# Tuning a nanobody against a DUF4911 protein

The target was a DUF4911 domain-containing protein from Anaerolineales, possibly a single domain of it: METVEAMTYQIRVQGWLDEARLAQFAAVSIHYVNDETVITAVLPDQSALYGFLNRLRDLGVTLISLQFVEEEITAESAEGAEKKT

The starting nanobody, numbered sequentially along its chain: QVQLQESGGGLVQPGGSLRLSCAASGDSISNYHLGWYRQAPGHQRELVAVKFTDGSTFYTESVKGRFTISRDNARKMVYLQMNSLKPEDTAVYYCNAFDGSRSSSGGGGGDYWGQGTQVTVSS

Co-folded model of the target and the binder:
């Protein structure tokens, strides 16, 4: 699939990460849970995703997980699989 | 443009190893960021490993030390060596290649995915 729409990712990193260091990557919100930082990032394309990953690597973070998120309540859900039924 | 085909998945016991391969056809992949992602039933697709164009790597913590991403540009291959496998590693694994020199998604884009290969770790 080459066609890319904005996608939402949930990224968890170990420790506390200042949102100011991530603000250049479009819409980012940050929540802290225990000793992890949970980042919700809306990224317009794969170029932005790899830029974000490079940034995380350069900051030396321990990446717990990065998941594609079906948060797109604002974007069209394509198949019915995304609805909770 | 690039087409990707994964292989090497299968059923393996906990503690075992598998080597996933991803064959690229079409353009050279030497300037591409390479990645492996996985998706288990009932879960979102998640990043496993990235090999950037500069040769550096980035892994999720759950696989660090157990999985190794590598590339062979001459053969246009991407690999994921998976050691010390756990039941939690059970998923469909997808190869990804993204042309780091291009940011446009149109005109032949730069983001390519394989169809996936199943890895099942079962005691």
């Amino acid at each position: 699939m080459e066609t890319v729409e904005a996608m939402t990712y949930q990224i968890r990193v170990q420790g506390w990460l200042d949102e100011a260091r991530l603000a250049q990557f479009a819409a980012v919100s940050i929540h802290y849970v225990n000793d992890e930082t949970v980042i919700t990032a809306v990224l317009p394309d794969q170029s932005a995703l790899y830029g974000f990953l490079n940034r995380l690597r350069d900051l030396g973070v321990t990446l717990i997980s990065l998941q594609f998120v079906e948060e797109e309540i604002t974007a069209e859900s394509a198949e019915g699989a995304e609805k909770k039924t | 443009q690039v087409q990707l085909q994964e292989s090497g998945g299968g059923l393996v016991q906990p503690g075992g190893s598998l080597r996933l391969s991803c064959a690229a056809s079409g353009d050279s992949i030497s300037n591409y960021h390479l990645g492996w992602y996985r998706q288990a039933p009932g879960h979102q697709r998640e990043l496993v490993a990235v090999k950037f164009t500069d040769g550096s790597t980035f892994y999720t913590e759950s696989v660090k030390g157990r999985f190794t991403i590598s590339r062979d540009n001459a053969r246009k291959m991407v690999y994921l060596q998976m050691n010390s496998l756990k039941p939690e590693d059970t998923a469909v694994y997808y190869c990804n290649a993204f042309d780091g020199s291009r940011s446009s998604s149109g005109g032949g884009g730069g983001d390519y995915w394989g169809q996936g290969t199943q890895v099942t770790v079962s005691s």

All structures and binding outcomes here came from computed predictions, not from measurements.

## 1. S56W, Y59I and N96Y

With S56W, Y59I and N96Y, predicted affinity fell sharply. In the starting binder, CDR2's S56 hydrogen-bonded to target R57, its Y59 grazed target L63, and CDR3's N96 hydrogen-bonded to target Y50. Bulky rings replacing two small polar residues may have crowded the interface, but the variant could not be docked reliably, so no single cause emerged. The starting sequence remained the working design.

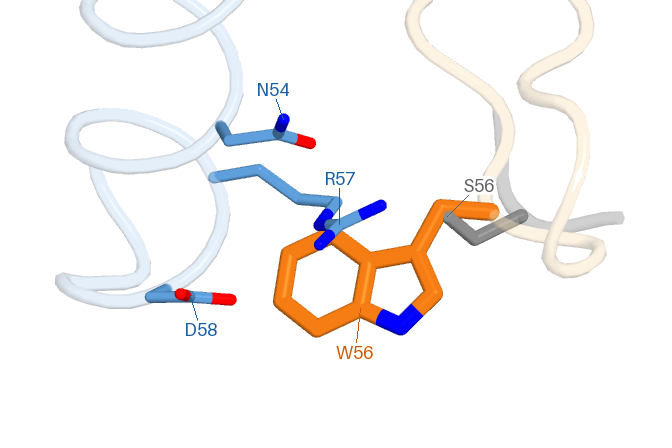
S56W laid onto the earlier pose near target N54, R57 and D58, with the old side chain gray, the new one orange and target residues blue. These views use one predicted model apiece and draw its polar contacts as dashes; only those that persist from model to model count as bonds in the text.

## 2. S105L

The S105L variant was predicted to be less able to bind the target. Neither serine nor leucine at this CDR3 position made lasting contact, although binder S56 stopped resting against target R57. The contacts offered no clear explanation, and the serine stayed.

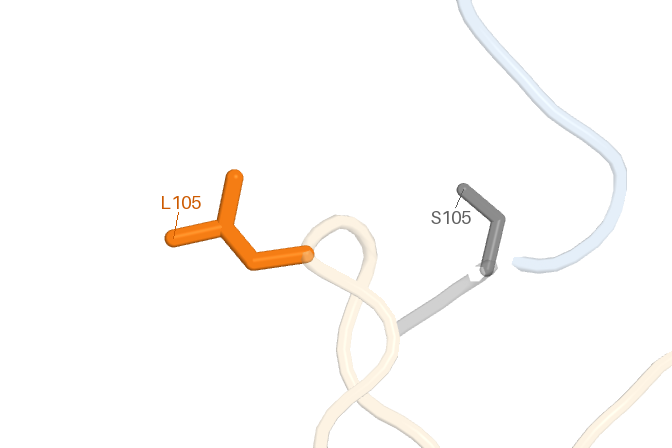
S105L, with the old binder laid onto the new pose and no target residue close enough to draw.

## 3. F58L

For F58L, the computed call was better binding. In CDR2, F58 had lain against target L53, L56, R57 and L63. Leucine kept just L53 and L63, and binder D54 lost its salt bridge to target R57. Fewer contacts would not by themselves explain a gain, but a smaller, flexible side chain may have nestled more comfortably against the target's leucines. F58L entered the working design.

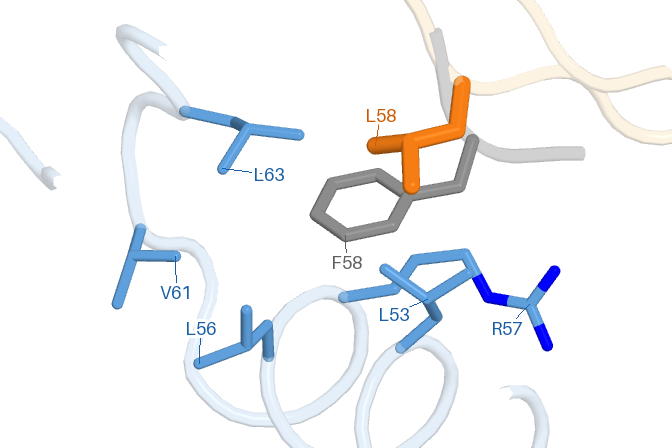
F58L beside target L53, L56, R57, V61 and L63.

## 4. F98N

When F98N was made, modelled binding was badly compromised. The CDR3 phenylalanine had covered Q46, S47 and Y50 on a target helix. Here the asparagine found no stable partner and the binder shifted, suggesting that the ring helped hold this particular sequence in place. The working design kept F98.

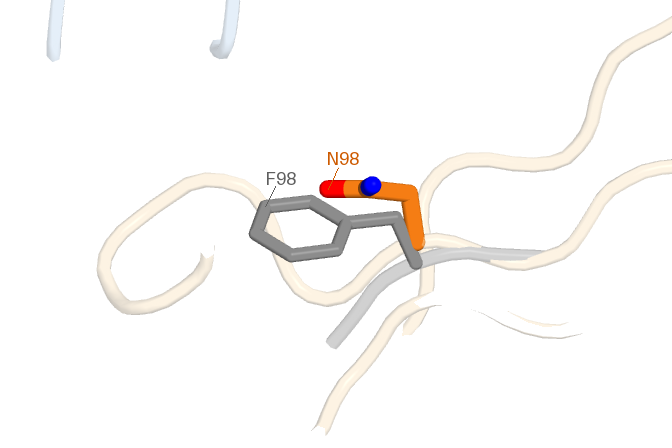
F98N, with the old binder laid onto the new pose and no target residue within drawing range.

## 5. T53S, T57E and F98N

T53S, T57E and F98N together brought a large predicted impairment. Neither CDR2 threonine had touched the target consistently, while F98 again gave up its ring beside target Q46, S47 and Y50. No trustworthy complex emerged. The CDR2 substitutions evidently did not rescue F98N, and all three were dropped.

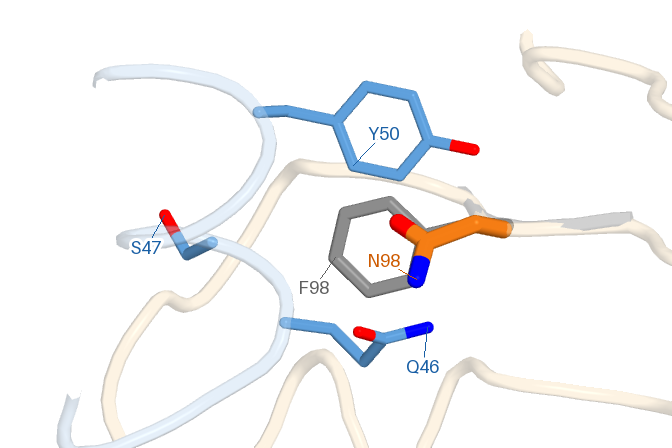
F98N laid onto the earlier pose beside target Q46, S47 and Y50.

## 6. L58Y

At a glance, L58Y seemed to hurt predicted binding severely. Binder L58 had sat against target L53 and L63, and with tyrosine the binder's placement became uncertain. Since phenylalanine had docked here, the ring alone was an unlikely culprit. The hydroxyl may have added too much length or polarity for this greasy patch. Leucine stayed.

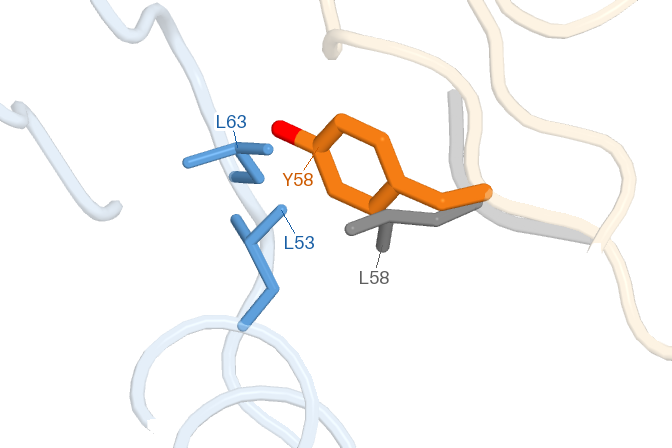
L58Y laid onto the earlier pose next to target L53 and L63.

## 7. H33W, F98Y and S104Y

With H33W, F98Y and S104Y, expected affinity dropped steeply. In CDR1, tryptophan preserved H33's contact with target Y50 and also reached target N54. Binder Y98 kept target Y50 but lost Q46 and S47. Binder S104 had hydrogen-bonded to target D45, whereas Y104 made no persistent contact. The larger rings may have loosened CDR3's hold near the start of the helix, though their effects could not be separated. None was kept.

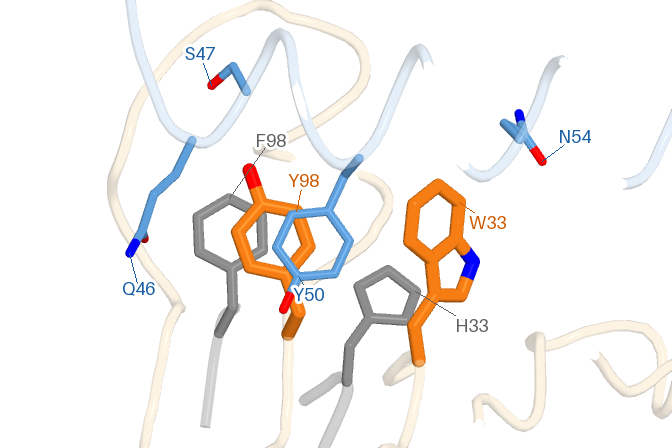
F98Y and H33W with target Q46, S47, Y50 and N54.

## 8. S56R, S104T and S105I

The S56R, S104T and S105I variant was predicted to be far less able to bind. Binder S56 and S104 had hydrogen-bonded to target R57 and D45 respectively, while S105 had no regular partner. An arginine facing R57 could have been repelled, and two branched residues could have constrained CDR3. Without a dependable pose these remained guesses, and the working design stood.

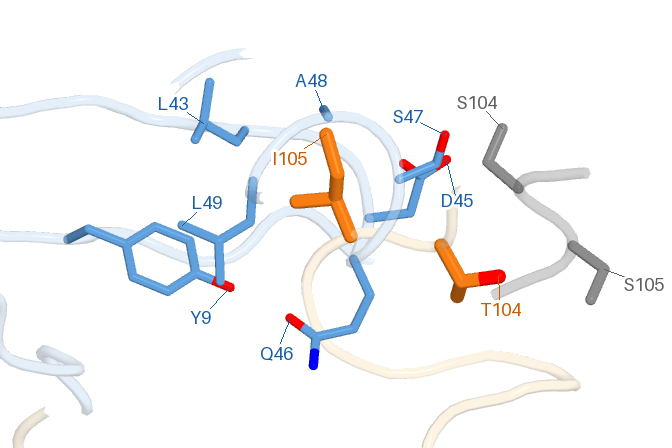
S104T and S105I laid onto the earlier pose near target residues including D45, Q46 and S47.

## 9. H33W, L34V and S56A

For H33W, L34V and S56A, the computed call was much worse binding. Binder W33 met target Y50 as histidine had, and position 34 made no lasting contact before or after. Binder A56 touched target R57 but could not form serine's hydrogen bond. The pose also moved, perhaps because the CDR1 substitutions reshaped that loop. The set was discarded.

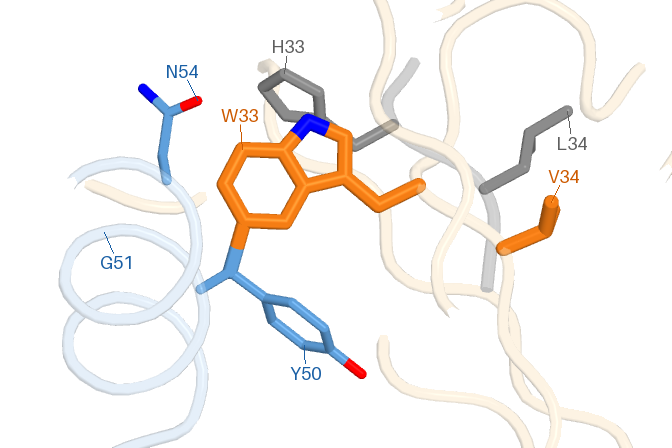
H33W and L34V near target Y50, G51 and N54.

## 10. V50I, F98I and D111S

When V50I, F98I and D111S were made, predicted binding suffered heavily. Binder V50 in CDR2 had leaned on target Y50, F98 on target Q46, S47 and Y50, and D111 in CDR3 on target Q46. The variant had no reliable placement. Reshaping three neighbors of one helix face may have spoiled the fit, and none was carried forward.

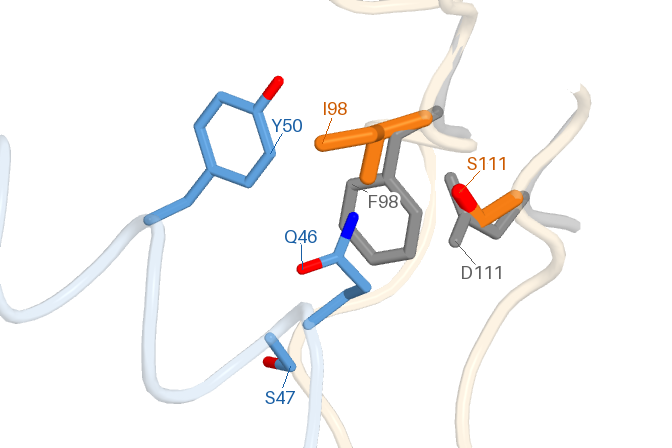
F98I and D111S laid onto the earlier pose by target Q46, S47 and Y50.

## 11. N96V

N96V amounted to a major predicted impairment. Binder N96 had hydrogen-bonded to target Y50, which valine's side chain cannot do, and no convincing complex formed. As a lone substitution, it suggested that a compact polar partner for that tyrosine mattered. N96Y in step 1 fitted the same reading, and asparagine stayed.

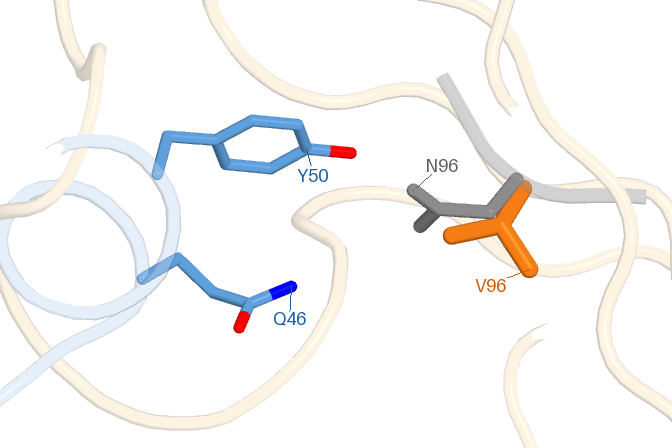
N96V laid onto the earlier pose beside target Q46 and Y50.

## 12. F52I

F52I appeared to do serious harm to modelled binding. In the working design, this CDR2 ring lay against target Y50 and R57. A flat aromatic face suits both tyrosine and arginine, and branched isoleucine probably could not reproduce that fit. The variant's pose was unresolved, and F52 remained.

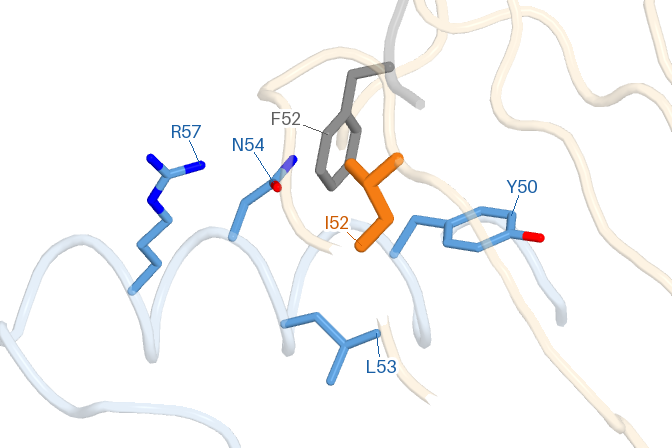
F52I with target Y50, L53, N54 and R57.

## 13. H33N, F98L and G109P

With H33N, F98L and G109P, predicted affinity plunged. Binder H33 and F98 had both touched target Y50, with F98 also covering Q46 and S47, while G109 had no stable contact. Losing both rings, or stiffening CDR3 with proline, might have been responsible, but the docking was too uncertain to tell. All three were set aside.

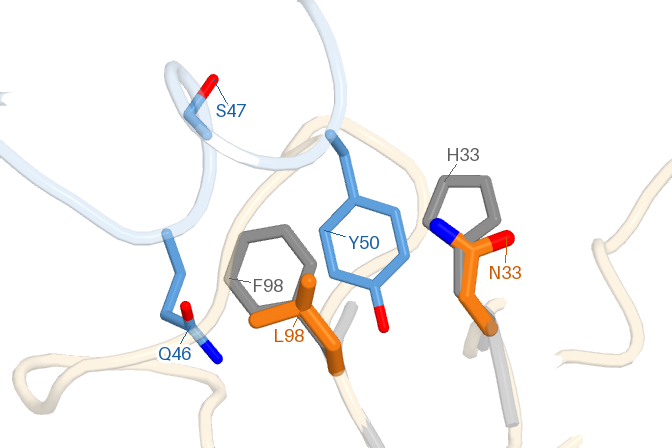
F98L and H33N laid onto the earlier pose near target Q46, S47 and Y50.

## 14. F52T, F98Y and D111L

The F52T, F98Y and D111L variant was expected to bind far less well, and it yielded no credible pose. Binder F52 had met target Y50 and R57, F98 had met target Q46, S47 and Y50, and D111 had met target Q46. Given step 12, removing the F52 ring may have been enough, although the CDR3 substitutions could have contributed. The working design was unchanged.

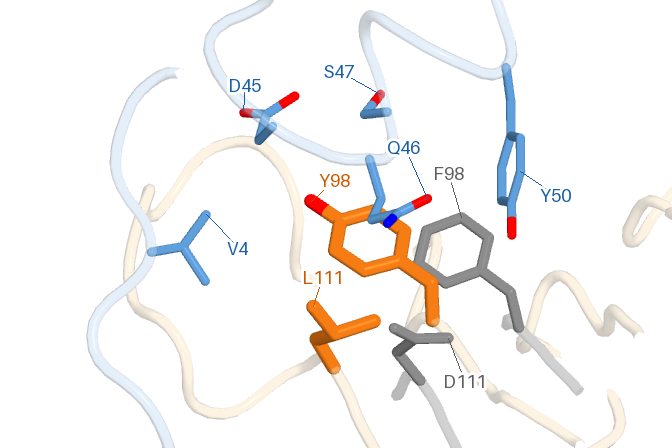
F98Y and D111L with target V4, D45, Q46, S47 and Y50.

## 15. S56G, F98N and G100A

For S56G, F98N and G100A, the computed call was better binding. This time binder N98 kept phenylalanine's contacts with target Q46, S47 and Y50 and added a hydrogen bond to S47. Binder G56 only brushed target R57, giving up serine's hydrogen bond, and position 100 had no steady partner either way. Elsewhere, binder D54 regained its salt bridge to target R57, binder Y37 hydrogen-bonded to target Q46, and binder L47 settled against target L53.

Since F98N alone had fared badly, its effect seemed to depend on one or both companions. Glycine may have let CDR2 adjust around R57, or alanine may have steadied CDR3 so that the amide could reach S47. No variant separated these possibilities. All three joined the working design.

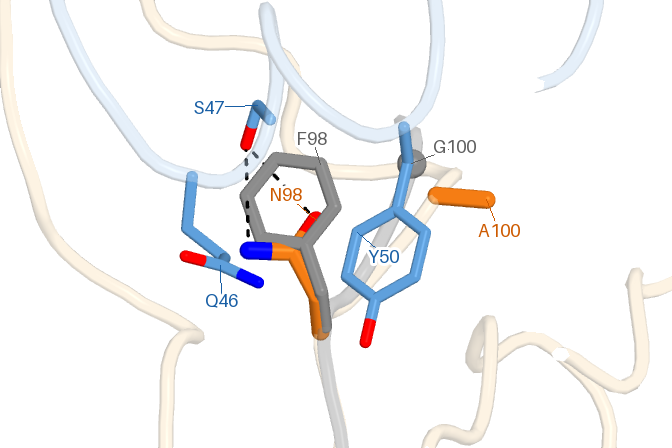
F98N and G100A by target Q46, S47 and Y50, with the old binder laid onto the new pose.

## 16. H33L, L34F and G106N

When H33L, L34F and G106N were made, modelled binding was greatly weakened. Binder L33 still met target Y50, but F34 lost leucine's faint touch on it, and N106 lost glycine's light contact with target P44 and D45.

The binder moved. Its L58 reached target S65 and L66, and its Y59 formed a backbone hydrogen bond with L66. Meanwhile, binder Y37 lost target Q46 and F68, and binder R45 lost its backbone bond to F68. The new strand contacts apparently did not repay those losses, and the substitutions were dropped.

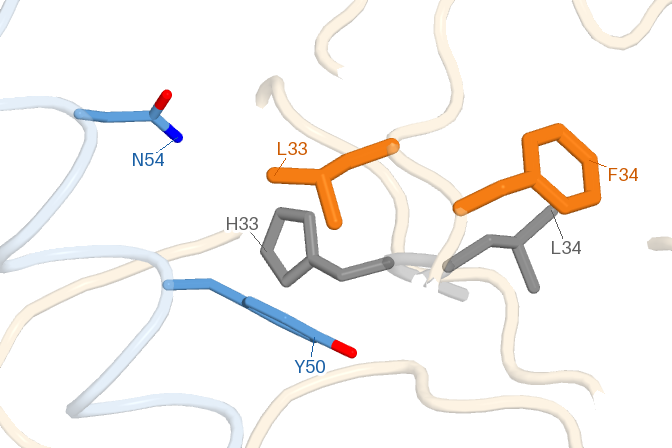
H33L and L34F near target Y50 and N54.

## The final design

The best design came from step 15 and carried S56G, F58L, F98N and G100A. It had a confidently modelled interface and was predicted to bind far better than the start.

Its sequence: QVQLQESGGGLVQPGGSLRLSCAASGDSISNYHLGWYRQAPGHQRELVAVKFTDGGTLYTESVKGRFTISRDNARKMVYLQMNSLKPEDTAVYYCNANDASRSSSGGGGGDYWGQGTQVTVSS

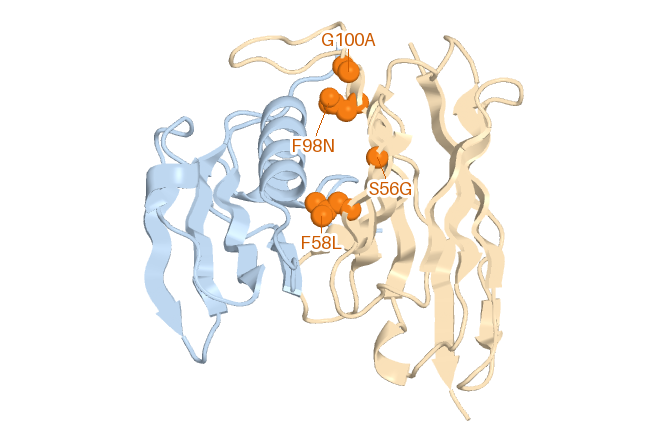
The final complex, with the target pale blue, the binder pale orange and side chains differing from the start as orange spheres.

## What this target wants

The predictions favored a close fit around target Y50, supplied by binder H33, Y37, V50, N96 and N98, with a compact hydrogen-bonding side chain at 96. Further along the helix, they favored an aromatic ring at binder 52 against target L53, N54 and R57, with binder D54 pairing with R57. At binder 58, leucine suited target L53 and L63 best. Asparagine at binder 98, bonded to target S47, was favored only alongside G56 and A100.

The nanobody's framework carried the rest, though it was never substituted. Its R45, L47 and E61 made backbone hydrogen bonds to target F68, L66 and L63 respectively, while its aromatic Y37 and W113 flanked F68.

The predictions argued against losing the ring at binder 52, or introducing valine at 96, tyrosine at 58 or leucine at 105. Bulky residues at 56 and replacements for H33 also fared poorly, but only in combinations, so those cautions were less certain.